Interviewer: How does a minibinder grip a helical surface where greasy side chains lie among charged ones? That is the problem posed by our target, a four helix bundle protein from Candidatus Shapirobacteria.

The target reads: MTERYNLVERVEKLGKSIISFAKQIPKNTITLPLISQFIRAGTSIGANYCEADDAESRNDYIHKVGIAKKEAREAMYWTKMLVEAEPKLKNEALVIYQEAKEVNLIMNAIIIF

The starting binder reads: QRPFDRPSEEVIDAMSRFVTVSNRKPLELAEDDDATEEDYERLVDEEADALRDLVEAVAADRQ

Designer: A loop and the first helix supply most of the contacts. All structures and binding changes here are computed, and none is confirmed by measurement.

Interviewer: Binder Asp13 grazes target Tyr5, Asn6 and Leu7, while Val19 rests on Glu102, Leu105 and Ile106. Is binding better with Asp13→His and Val19→Glu?

Designer: No, it is predicted to be far worse, with no reliable docking. Glu19 may push a negative charge against target Glu102 and its greasy neighbours, though His13 could contribute.

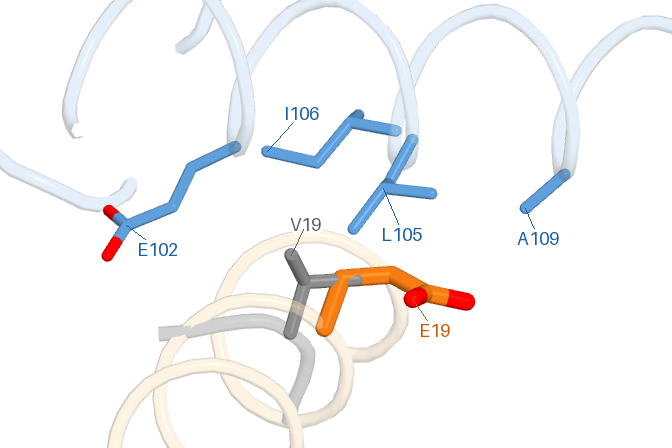
Val19→Glu, with the old side chain gray, the new one orange, and target Glu102, Leu105, Ile106 and Ala109 blue. Each close-up shows one of several predicted models, with close polar atoms joined by dashes; the discussion ignores those that don't recur across predictions.

Interviewer: Binder Asp5 forms a salt bridge and a backbone hydrogen bond with target Arg58, Arg17 touches Tyr5, and Asn23 touches Glu102. Do Asp5→Gln, Arg17→Trp and Asn23→Tyr weaken binding?

Designer: No, predicted binding is about the same. Gln5 keeps only the backbone bond, Trp17 meets target Arg4, and Tyr23 lies against Lys101, Glu102 and Leu105. Binder Ser16 and Thr20 leave target Tyr5, so gains and losses may cancel.

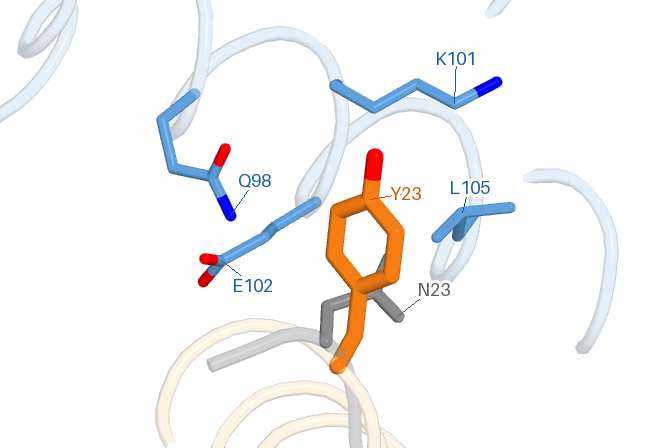
Asn23→Tyr beside target Gln98, Lys101, Glu102 and Leu105.

Interviewer: Binder Ile12 sits against target Leu7 and Ile110, while Thr20 touches Tyr5 and hydrogen-bonds to Arg10. Are Ile12→Ala and Thr20→Gln worth it?

Designer: Probably not; binding is predicted to fall steeply, and the binder's placement becomes uncertain. Alanine may leave a hydrophobic gap, but I cannot separate that from the effect of Gln20.

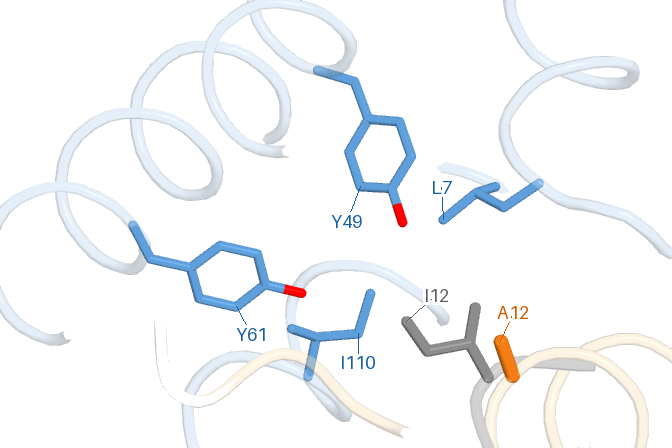
Ile12→Ala, overlaid on the baseline pose, near target Leu7, Tyr49, Tyr61 and Ile110.

Interviewer: Do Ile12→Phe, at that same spot, and Asn23→Val, next to target Glu102, improve complementarity?

Designer: No, modelled binding worsens greatly, without a dependable pose. The ring may be too bulky for the space by target Leu7 and Ile110, though Val23 could also matter.

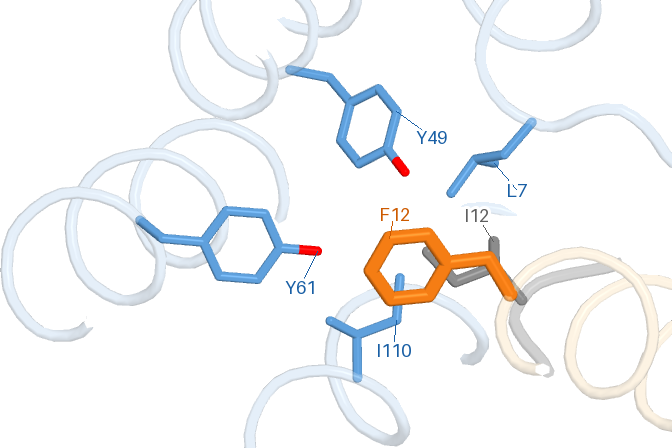
Ile12→Phe near target Leu7, Tyr49, Tyr61 and Ile110.

Interviewer: Binder Met15 covers target Ala109, Ile110 and Phe113, alongside Ile12. Up, down or flat for Ile12→Val with Met15→Lys?

Designer: Far down, in the prediction, and no convincing complex emerges. Valine trims the hydrophobic contact while lysine brings charge to a nonpolar patch; either could be costly.

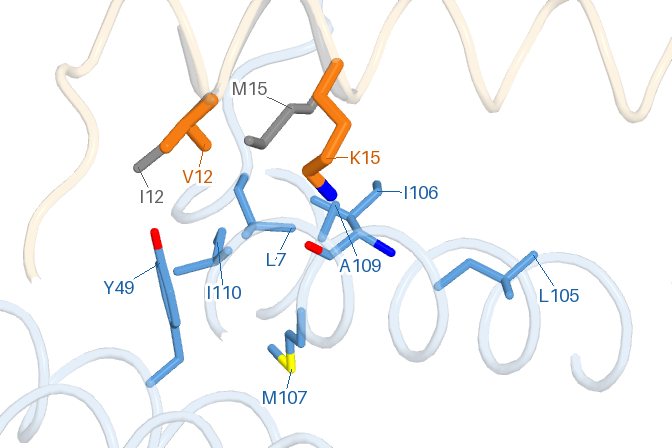
Met15→Lys and Ile12→Val, overlaid on the baseline pose, near target Leu7, Tyr49, Leu105, Ile106, Met107, Ala109 and Ile110.

Interviewer: Binder Val11 touches target Phe113, and Arg17 touches Tyr5. Does the mutant with Val11→Ile and Arg17→Tyr bind better?

Designer: No, it is expected to bind about as well. Ile11 still meets target Phe113, and Tyr17 touches Met1 as well as Tyr5. These positions seem to have room for variation.

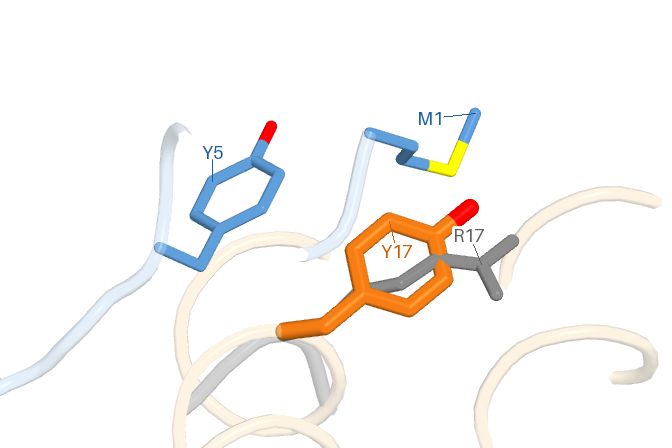
Arg17→Tyr beside target Met1 and Tyr5.

Interviewer: Binder Asp5 pairs with target Arg58, Arg6 pairs with Asp53 and leans on Tyr61, and Glu9 has no steady partner. Do Asp5→Ser, Arg6→Met and Glu9→Ser weaken binding?

Designer: Yes, it is predicted to be much weaker, with no trustworthy pose. Neither salt bridge can survive. Since the Gln5 mutant tolerates losing one of them, I suspect the loss of Arg6.

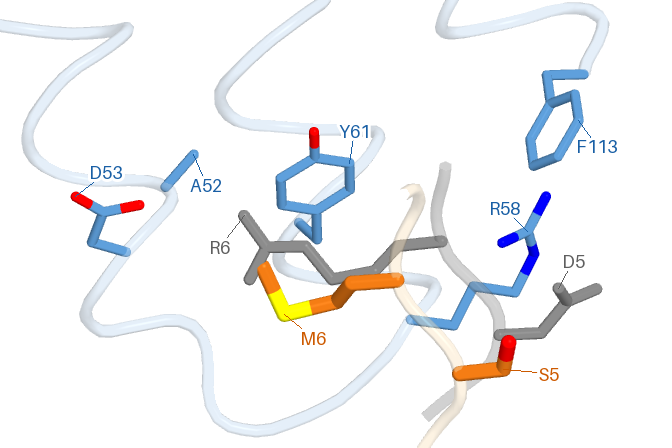
Arg6→Met and Asp5→Ser near target Ala52, Asp53, Arg58, Tyr61 and Phe113.

Interviewer: In the binder's loop, Phe4 lies along target Ala55 through Arg58 and Tyr61, while Pro7 meets Tyr61, Ile110 and Phe113. Are Phe4→Gln and Pro7→Leu worth trying?

Designer: Probably not; a large loss of binding is predicted, and the docking is unresolved. Removing both a broad aromatic face and proline's rigidity plausibly unseats the loop.

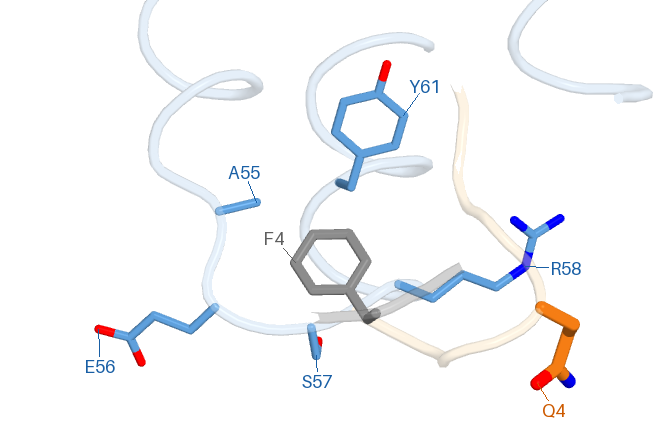
Phe4→Gln, overlaid on the baseline pose, beside target Ala55, Glu56, Ser57, Arg58 and Tyr61.

Interviewer: Binder Ile12 and Val19 hold their hydrophobic patches, and Arg62 just brushes target Phe113. Do Ile12→Arg, Val19→Ala and Arg62→Ser improve the fit?

Designer: No, computed binding worsens sharply, leaving no credible placement. Arg12 would put charge by target Leu7 and Ile110, and Ala19 would cover less of Leu105 and Ile106. Both are suspects.

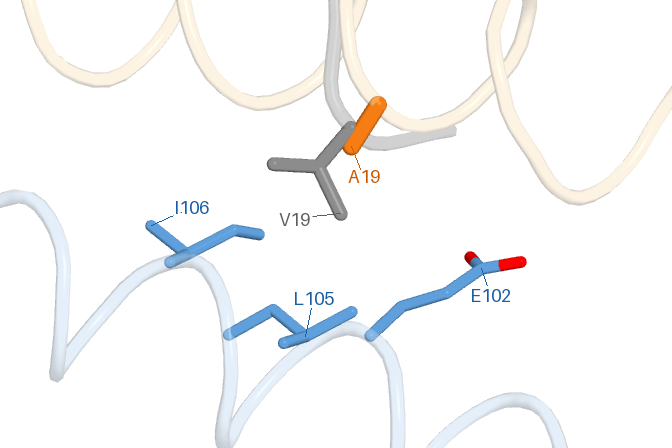
Val19→Ala, overlaid on the baseline pose, beside target Glu102, Leu105 and Ile106.

Interviewer: Up, down or flat for Arg6→Lys, where the binder pairs with target Asp53, plus Val19→Thr, against Glu102, Leu105 and Ile106?

Designer: Down, by a large predicted margin, and the pose is again doubtful. Lysine keeps the charge but lacks arginine's flat hydrogen-bonding group; threonine keeps valine's shape but adds polarity. Either difference might explain it.

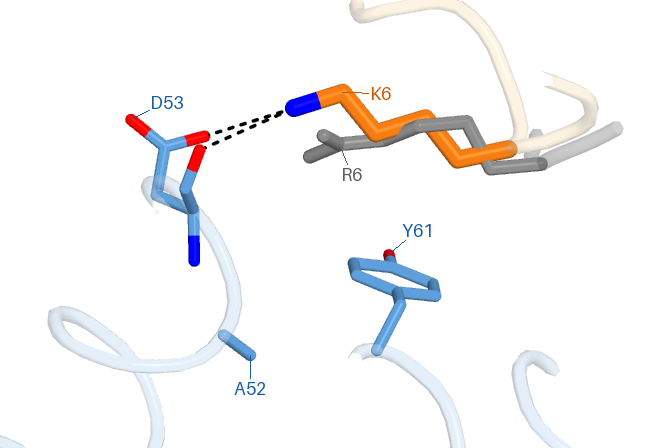
Arg6→Lys near target Ala52, Asp53 and Tyr61.

Interviewer: Binder Thr20 touches target Tyr5 and hydrogen-bonds to Arg10, while Pro26 has no lasting contact. Is binding better with Thr20→Arg and Pro26→Glu?

Designer: Yes, it is predicted to be better, and this becomes the baseline. Arg20 forms a salt bridge with target Glu102, and Glu26 with Lys101. Binder Asn23 gains hydrogen bonds to Gln98 and Lys101. Together these seem to outweigh Arg20's proximity to the positive Arg10, and binder Ser16 losing its side-chain bonds to Tyr5 and Arg10.

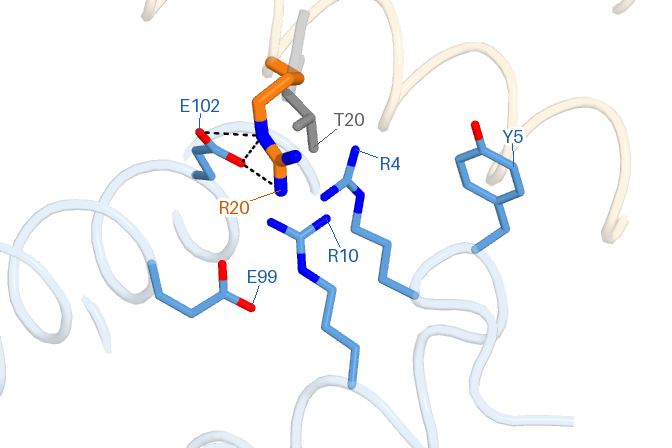
Thr20→Arg near target Arg4, Tyr5, Arg10, Glu99 and Glu102.

Interviewer: Binder Phe4 still lies along target Ala55 through Arg58 and Tyr61, Ser16 now only skims Arg10 and Ile106, and Glu31 has no steady partner. Do Phe4→Tyr, Ser16→Asp and Glu31→Arg weaken binding?

Designer: Yes, the mutant is predicted to be far weaker. Yet Tyr4 adds a hydrogen bond to target Ala55's backbone, and Asp16 pairs with Arg10 and presses on Ile106; Arg31 stays unengaged. The contacts don't explain the drop, though burying an aspartate beside isoleucine could be expensive.

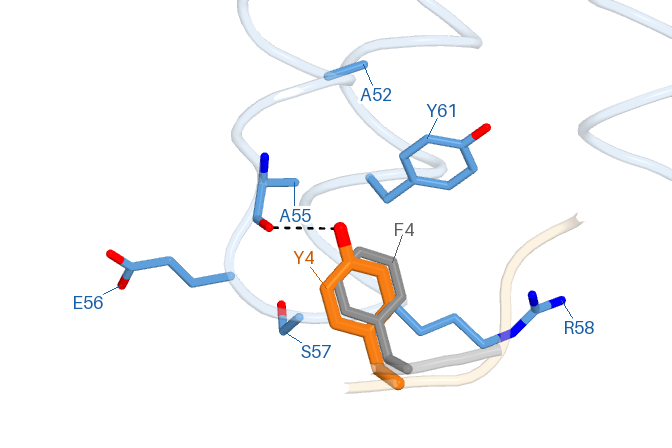
Phe4→Tyr beside target Ala52, Ala55, Glu56, Ser57, Arg58 and Tyr61.

Interviewer: Binder Val11 touches target Phe113, which Arg62 only grazes. Are Val11→Thr and Arg62→Lys worth it, together with Phe4→Tyr in the loop?

Designer: Probably, yes. A gain in binding is predicted, and all three join the baseline. Tyr4 keeps the ring's contacts and bonds to target Ala55's backbone, while binder Thr11, Lys62 and Asp61 all rest on Phe113. No single substitution can claim the gain, but it casts suspicion on the previous mutant's Asp16 rather than its Tyr4.

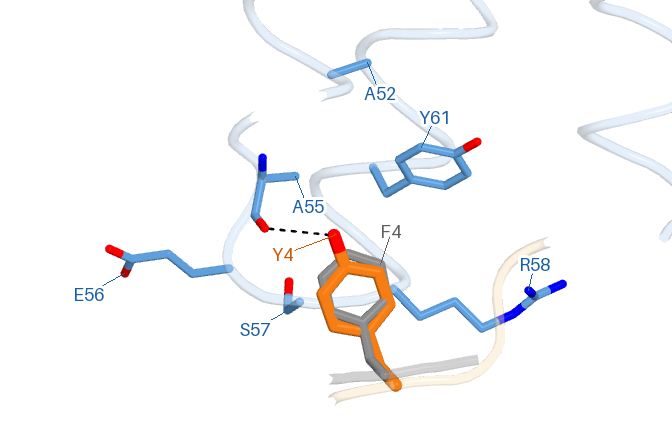
Phe4→Tyr near target Ala52, Ala55, Glu56, Ser57, Arg58 and Tyr61.

Interviewer: Binder Asp5 now touches target Phe113 and keeps its backbone bond to Arg58; Glu31 remains unpartnered. Do Asp5→Pro and Glu31→Arg improve complementarity?

Designer: No, modelled binding is essentially unchanged. Pro5 loses the contact with target Phe113 but keeps the backbone bond, and Arg31 finds no partner. The backbone may matter more than the side chain at position 5.

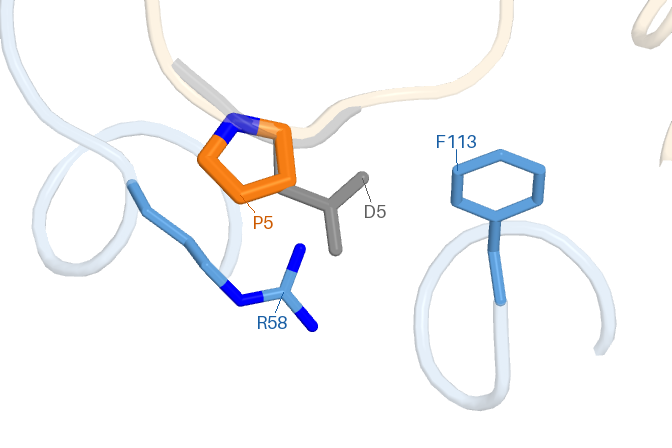
Asp5→Pro beside target Arg58 and Phe113.

Interviewer: Binder Asn23 hydrogen-bonds to target Gln98, Lys101 and Glu102. Up, down or flat for Asn23→Gly, again with Glu31→Arg?

Designer: Flat, as predicted. Gly23 hardly reaches the target, Arg31 stays free, and binder Arg20 no longer presses on Glu102. However, binder Ser16 regains bonds to target Tyr5 and Arg10, which may compensate.

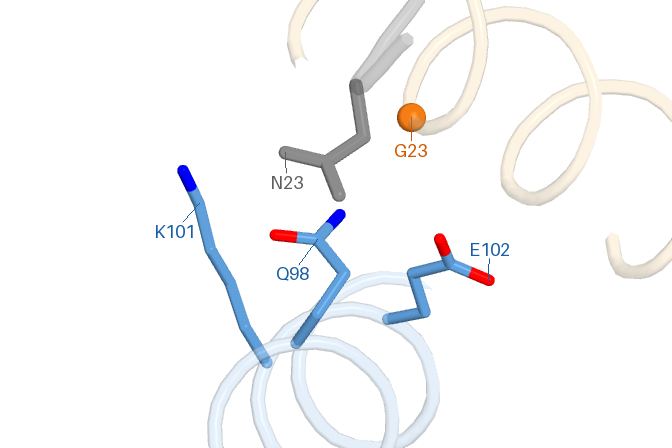
Asn23→Gly near target Gln98, Lys101 and Glu102.

Interviewer: Binder Leu27 rests on target Gln98, and Glu47 makes no steady contact. Is binding better with Leu27→Met and Glu47→Arg?

Designer: No, it is predicted to be worse. Met27 only brushes target Gln98, and Arg47 has no partner. Binder Asn23 loses its hydrogen bonds, although Arg24 gains salt bridges to target Glu99 and Glu102. Since Gly23 is tolerated without those bonds, looser packing at 27 or an indirect effect of Arg47 seems likelier.

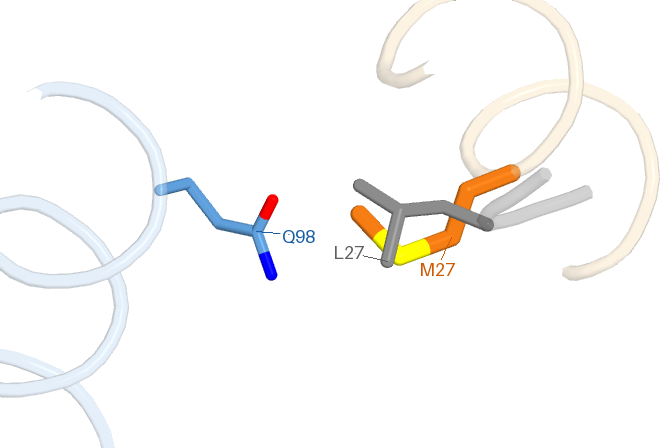
Leu27→Met beside target Gln98.

Interviewer: Which design comes out best overall?

Designer: The one carrying Phe4→Tyr, Val11→Thr, Thr20→Arg, Pro26→Glu and Arg62→Lys. It is predicted to bind far better than the start, with a confidently modelled interface.

Its sequence is: QRPYDRPSEETIDAMSRFVRVSNRKELELAEDDDATEEDYERLVDEEADALRDLVEAVAADKQ

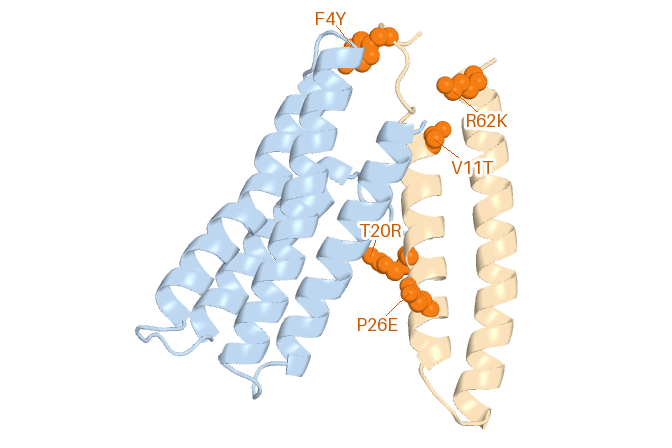
The whole final complex, with the target pale blue, the binder pale orange, and side chains that differ from the start as orange spheres.

Interviewer: So what does this target want from a binder?

Designer: The predictions favor a hydrophobic stripe on the binder's first helix: Ile12 against target Leu7 and Ile110, Met15 against Ala109, Ile110 and Phe113, and Val19 against Leu105 and Ile106. In the loop, they favor an aromatic ring at 4, arginine at 6 facing target Asp53, and proline at 7. Further along, they favor Arg20 near target Glu99 and Glu102, Glu26 opposite Lys101, and Leu27 on Gln98. Binder positions 5, 11, 17 and 23 look more forgiving.

They argue against resizing the stripe's side chains or making them polar, stripping the loop's ring or arginine, and probably placing aspartate at 16, even for a salt bridge. Because every mutant combines substitutions, each single-position preference remains an inference.